Scientist: The target is microsomal glutathione S-transferase 3 from Agaricomycetes: MSTILVPAGFSWITLSLVSVATLLQWQALAVGKARRKAGVTYPRPYADKAEQEASNDALIFNCLQRAHQNTLENIPVIVITTLIGALRYPVSAALACGLWSFARVVYTKGYASGDPKRVDAT

The starting minibinder is: ELAEAAIKYAIKLQKFSKKIFLKEIEEVVEKAEKKIKENKENKEEIKKEAKEQIEYMMEEYQRKMRVQSLLLLIIKIIRALE

Folding the sequences together gives this model.
Amino acid sequence: MSTILVPAGFSWITLSLVSVATLLQWQALAVGKARRKAGVTYPRPYADKAEQEASNDALIFNCLQRAHQNTLENIPVIVITTLIGALRYPVSAALACGLWSFARVVYTKGYASGDPKRVDAT
Amino acid sequence: ELAEAAIKYAIKLQKFSKKIFLKEIEEVVEKAEKKIKENKENKEEIKKEAKEQIEYMMEEYQRKMRVQSLLLLIIKIIRALE
């Protein structure tokens, strides 16, 4: 079999994938901290509407949880598109994936501010 | 080289995630034991609530770990291609 299936620099994708894994773990830690502060016990995935309206901590927890779940939902698409793009433009694909991970940090922190207007894409 | 470093990091991240998960489980068990000492007549209800909490936590952890394992697998495949 030909060993020329991937262009030079394809391994840069491994750093981008690590950034995604780090993002997920960081979001999980943030959600756990916010859950404890809000007093939202398992097995409830979210604080209810009354709790959210009565407590800024519950609002922050709900926002962080939504951001984490949204990231989990988008990872398959990001991974597939990054791998396909890397077949021709490996460095550009790695950069785009890494930037996506960084944008998700900003997105998550925007939600955690408790200002829904900053994160309209939800 | 790069892929190998990424593999080592991803494995460490999975170990860290497991450590956090087990600590959270331990806290739920400890809270349940404390509640049972304070109200022994409701022992079975307290155990049921703790079981439901742990089952949810296990399902959530497993979902997250499946994604992390897939990412690790892809990194290993990239290493093999180089």

Colleague: All structures and binding effects here are computed estimates, with no experimental test behind them.

Scientist: What does A3P+R79K do? Binder A3, in helix 1, grazes target T14, while binder R79, in helix 2, has no stable contact.

Colleague: Computed binding goes up sharply, and this mutant becomes the parent. P3 rests against target S11 and T14, while binder K79 stays unengaged. Proline is often tolerated in a helix's first turn and may add packing here, though neither change is isolated.

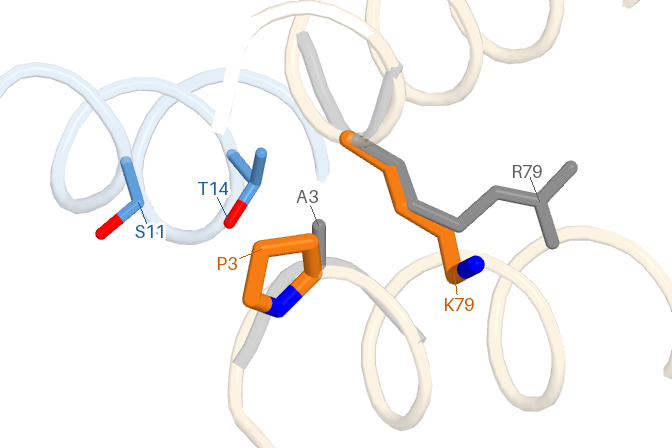
A3P+R79K with target S11 and T14, showing old side chains in gray, new ones in orange and target residues in blue. Only one of the repeated predictions is pictured each time, with dashes for its possible hydrogen bonds; only those that persist from model to model count as bonds in the text.

Scientist: And I78V+L81Q, near the end of helix 2? I78 touches target F10, I13 and T14, and binder L81 meets target V6.

Colleague: It scores below the parent. Both positions keep those partners and V78 adds target S11, but binder P3 loses target T14, and binder K64 its hydrogen bond to target Q25. The local contacts offer no clear explanation.

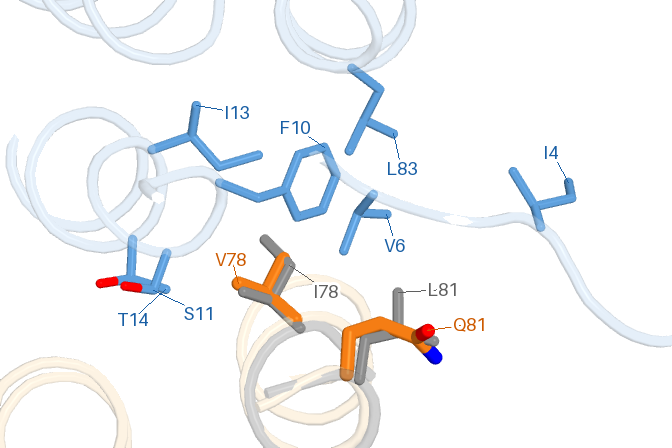
I78V+L81Q beside target V6, F10, I13 and T14.

Scientist: What about K64R+L71I+I78V, along helix 2? Besides bonding to target Q25, binder K64 touches target L24, while binder L71 covers target V20 and A21.

Colleague: This is a better predicted binder, and all three changes carry forward. R64 switches to target A28, H68 and L72, binder I71 adds target L17 and I75, and binder L70 picks up target P76 and V79. Broader packing probably helps, though no single change can take the credit.

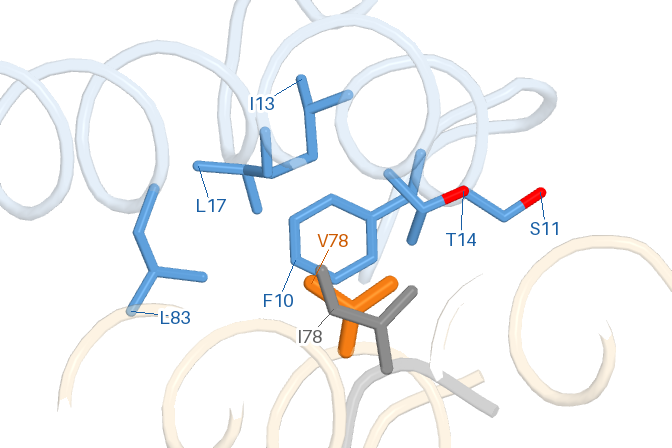
I78V among target F10, S11, I13 and T14.

Scientist: How does A50L+L81Q fare? In helix 2, A50 has no regular partner, and L81 now contacts target I4, V6 and F10.

Colleague: Computed binding is essentially unchanged, so the parent stays. L50 remains unengaged, and Q81 still reaches target V6 and F10, suggesting glutamine is long enough to supply some of leucine's packing.

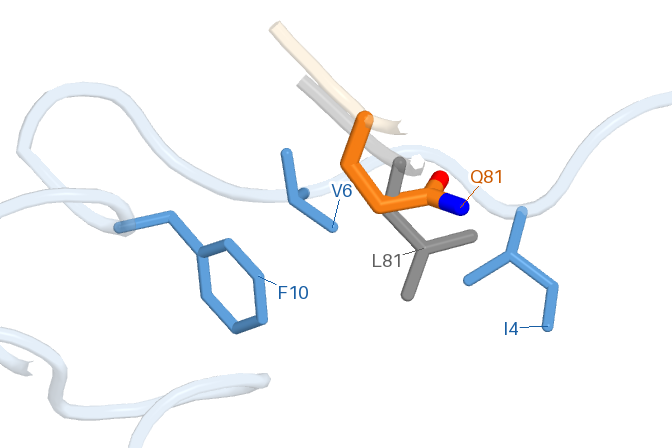
L81Q with target I4, V6 and F10.

Scientist: And S17K+L70Y+V78Y? S17, in helix 1, hydrogen-bonds to target Q25. Binder L70 lies against target P76 and V79, and binder V78 against target F10, S11, I13 and T14.

Colleague: It is a far poorer predicted binder. No reliable bound arrangement emerges, so the new contacts are unknown. Three larger side chains may overcrowd the interface.

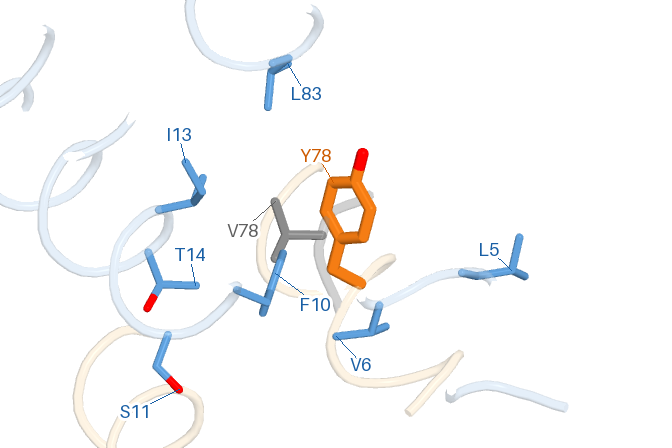
V78Y with target F10, S11, I13 and T14.

Scientist: What happens with I20P+L81Q? I20, in helix 1, only brushes target L29.

Colleague: The pair is predicted to weaken binding. P20 has no lasting contact, and Q81 loses target I4. Since L81Q is tolerated alongside A50L, the likelier cause is proline disrupting backbone hydrogen bonds in mid-helix.

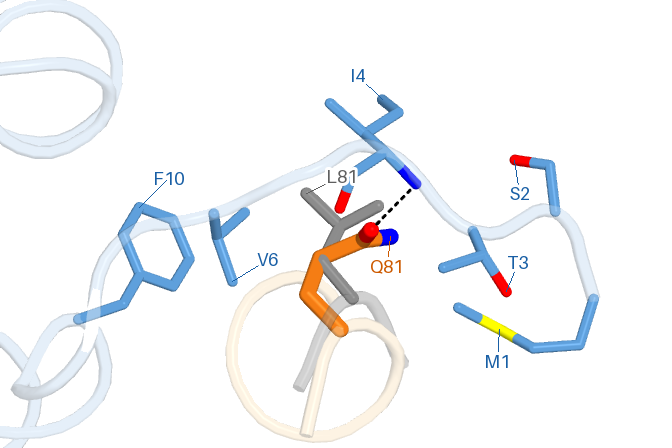
L81Q near target I4, V6 and F10.

Scientist: What of E24V+E60T+I77W? E24, in helix 1, skims target R36 and Y42. In helix 2, binder E60 skims target R35, Y42, Q65 and Q69, and binder I77 meets target L83.

Colleague: The modelled interface deteriorates badly. V24 and T60 are disengaged, and W77 shifts to target I4 and F10. Removing two negative charges near target arginines may be costly, as may the bulky tryptophan.

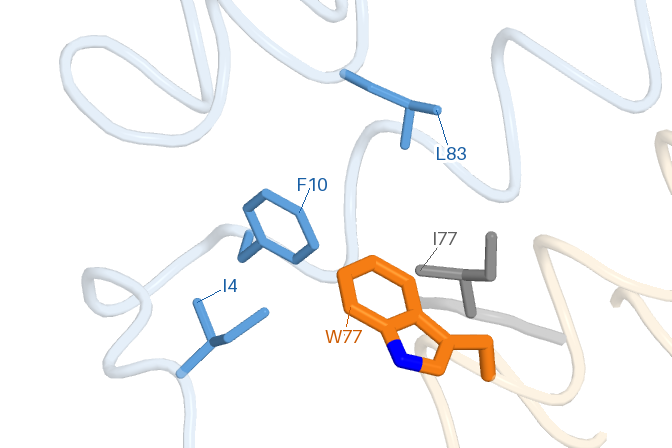
I77W with target I4, F10 and L83.

Scientist: And E27R+Q68F? E27, in helix 1, lacks a stable partner. Q68, in helix 2, touches target A21 and L24 and hydrogen-bonds to that alanine's backbone.

Colleague: It scores about level with the parent, which is kept. F68 loses the bond but lies against target A21, L24 and Q25. Binder R27 meets the like-charged target R36, which gains a salt bridge to binder E24. Gains and losses may cancel.

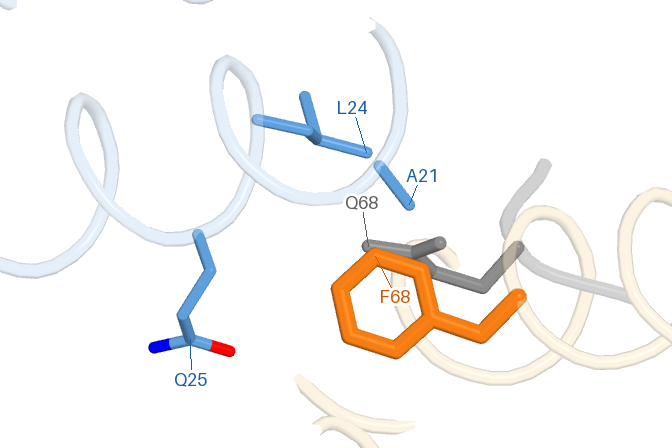
Q68F beside target A21, L24 and Q25.

Scientist: How about Y9N+E24H, in helix 1? Y9 contacts target V18 and hydrogen-bonds to target T22.

Colleague: Computed binding goes down. N9 merely grazes target V18, and binder H24 grazes target R36. Asparagine seems too short to do tyrosine's two jobs, and the lost negative charge may contribute.

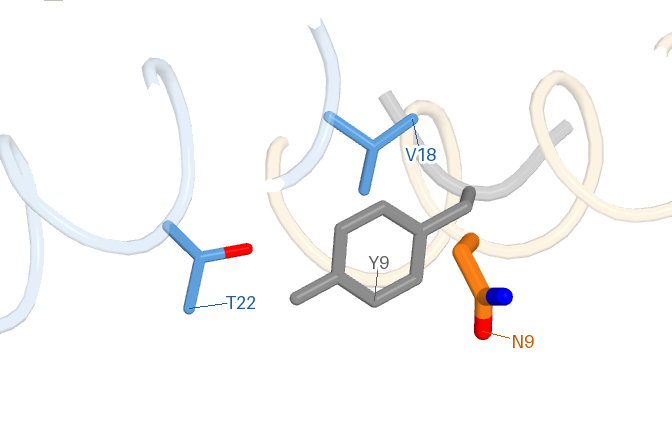
Y9N with target V18 and T22.

Scientist: What does E60V+R64Q+Q68E do? These helix 2 positions face target R35, H68 and A21, respectively.

Colleague: It scores far below the parent. V60 disengages, Q64 moves to target L24 and Q25, and binder E68 loses the backbone bond. Glutamate cannot donate a hydrogen bond as glutamine does, and its charge probably suits this nonpolar patch poorly.

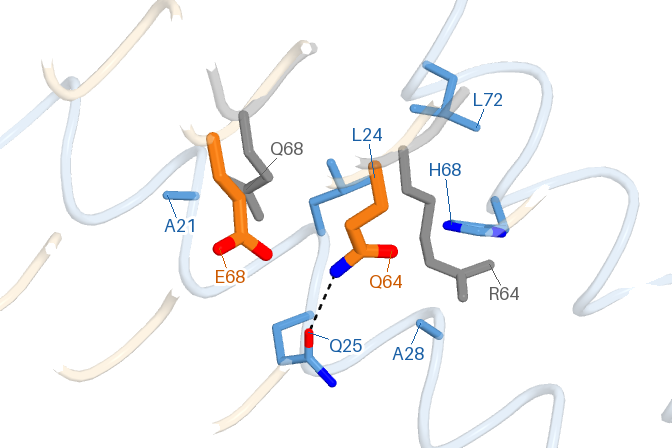
R64Q+Q68E among target A21, L24, Q25, A28, H68 and L72.

Scientist: And R63K+Q68R+V78A, on the same helix? R63 lightly touches target Q69 and L72, while binder Q68 and V78 sit at target A21 and I13, respectively.

Colleague: This is a poorer predicted binder. K63 hydrogen-bonds to target Q69 and binder R68 to target Q25, but binder S17 loses its bond, and A78 keeps only target I13. The new bonds apparently cannot offset the lost bonds and packing.

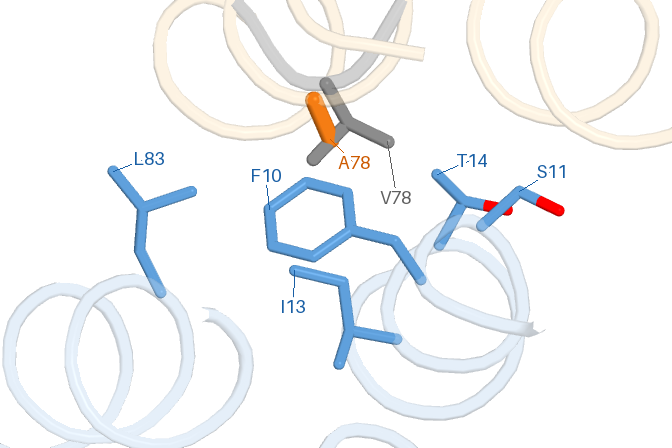
V78A with target F10, S11, I13 and T14.

Scientist: What about S17A+L81Q, which removes the hydroxyl that bonds to target Q25?

Colleague: Predicted binding hardly moves, and the parent stands. A17 just brushes target Q25, and binder Q81 retains target V6 and F10. The serine's hydrogen bond appears dispensable.

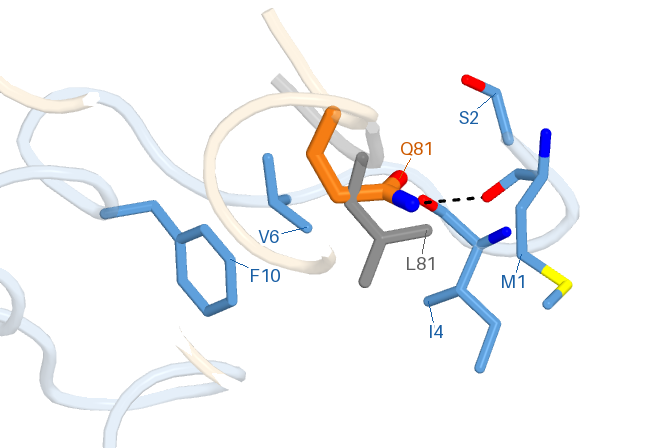
L81Q alongside target I4, V6 and F10.

Scientist: How does I20M+Y56Q+I74F do? In helix 2, Y56 rests on target loop residues Y42, P43 and P45, and binder I74 on target L17, V79 and L83.

Colleague: It scores much like the parent and is not adopted. M20 is unengaged, Q56 loses target P45, and binder F74 trades target L17 for I80. A new salt bridge from binder E60 to target R35 may compensate.

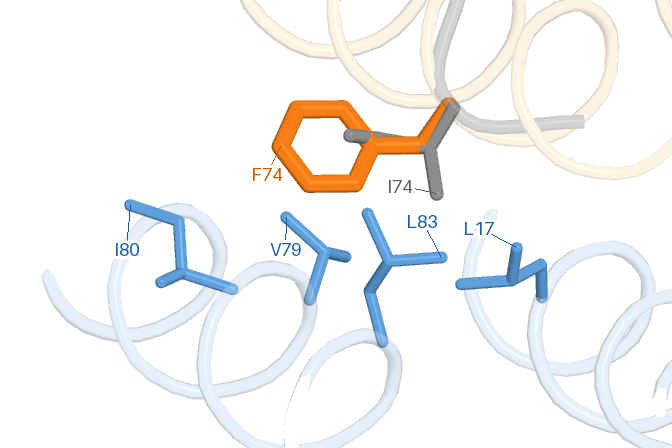
I74F among target L17, V79, I80 and L83.

Scientist: And L13F+V78M+E82H? L13, in helix 1, touches target A21 and Q25, and the binder's terminal E82 hydrogen-bonds to target S11.

Colleague: Computed binding goes down steeply. F13 adds target T22, but binder F16 loses target Q25 and L29. Binder M78 and H82 both lose target S11. The larger side chains may push neighbouring contacts apart.

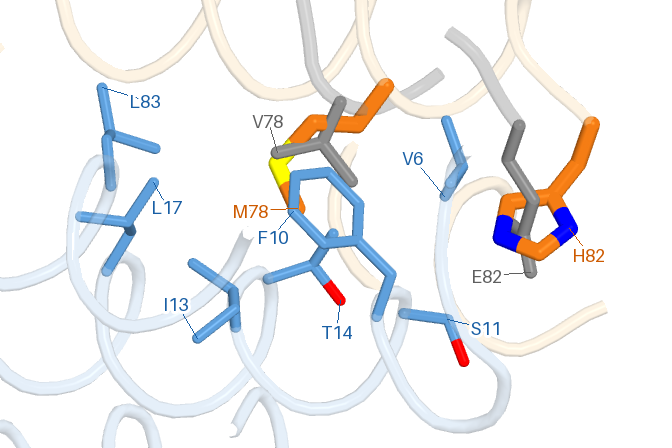
V78M+E82H near target V6, F10, S11, I13 and T14.

Scientist: What comes of S17H+Y56L+I75L? I75, in helix 2, sits against target T14 and L17, and binder Y56 covers the target loop.

Colleague: The mutant is predicted to weaken binding greatly. H17 still bonds to target Q25 and binder L75 keeps both partners, but binder L56 retains only target P43. Lost loop packing may matter, since glutamine there keeps target Y42 and is tolerated.

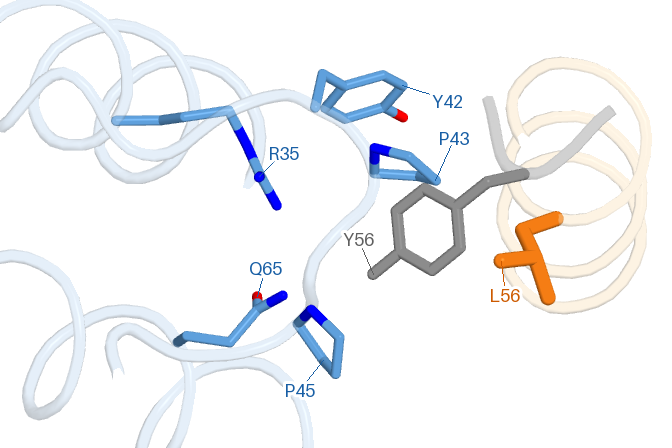
Y56L with target Y42, P43 and P45.

Scientist: And E52Q+R63K+R64I, in helix 2? E52 grazes target P43, and binder R64 spans target A28, H68 and L72.

Colleague: The modelled interface is about as good, so the parent remains. Q52 still grazes target P43, binder K63 meets target L72, and binder I64 meets target L24. Arginine at 64 seems replaceable, perhaps because isoleucine offers alternative nonpolar packing.

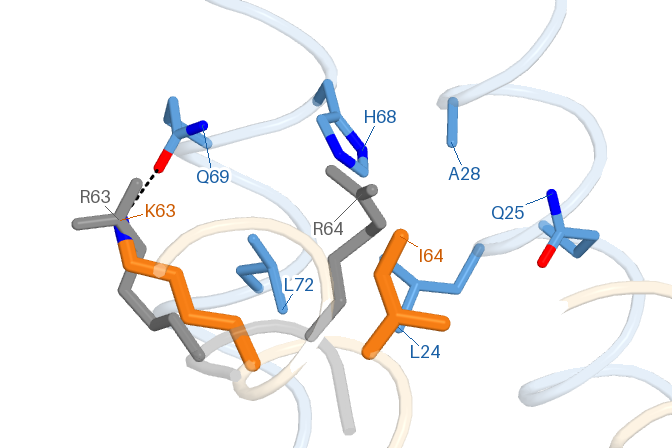
R63K+R64I among target L24, A28, H68, Q69 and L72.

Scientist: What about L2E+L81V, at opposite ends of the binder? L2 contacts target W12 and L15, and binder L81 contacts target I4, V6 and F10.

Colleague: It is a much poorer predicted binder. E2 only skims target T14 and L15, binder V81 loses target I4, and binder P3 loses target S11. A charge probably fits leucine's hydrophobic site badly, though the shorter valine may share the blame.

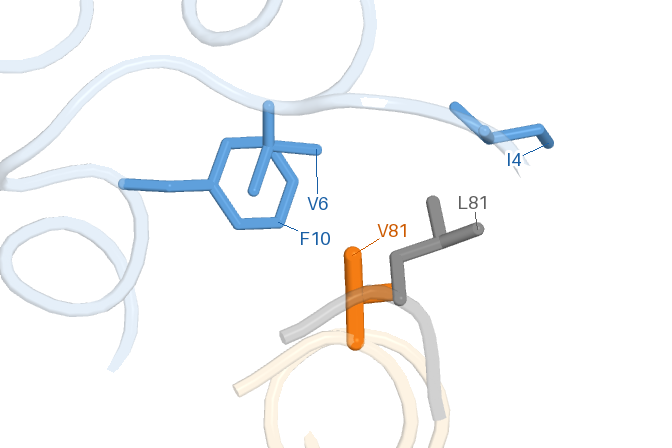
L81V with target I4, V6 and F10.

Scientist: Which design is best overall?

Colleague: The one carrying A3P+K64R+L71I+I78V+R79K, a far better predicted binder than the start: ELPEAAIKYAIKLQKFSKKIFLKEIEEVVEKAEKKIKENKENKEEIKKEAKEQIEYMMEEYQRRMRVQSLILLIIKIVKALE

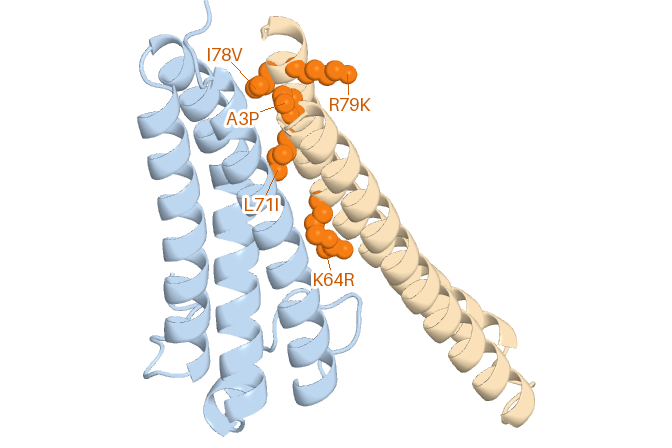
The final complex, with the target pale blue, the binder pale orange and side chains differing from the start as orange spheres.

Scientist: So what does this target want from a binder?

Colleague: The predictions favor a long hydrophobic face with moderately sized side chains: binder L2, P3, L13, V67, L70, I71, I74, I75, I77 and V78. Aromatic Y9, F16 and Y56 extend it, and acidic E24 and E60 lie near target arginines. Binder position 68 appears to accept glutamine or phenylalanine, 64 arginine or isoleucine, 17 serine or alanine, and 81 leucine or glutamine.

Because the changes come in groups, single-position lessons are inferences. The predictions argue against charge at binder positions 2 and 68, proline in mid-helix, a short side chain at 9, losing the acids at 24 and 60, and extra bulk at 13, 17, 70, 77 or 78.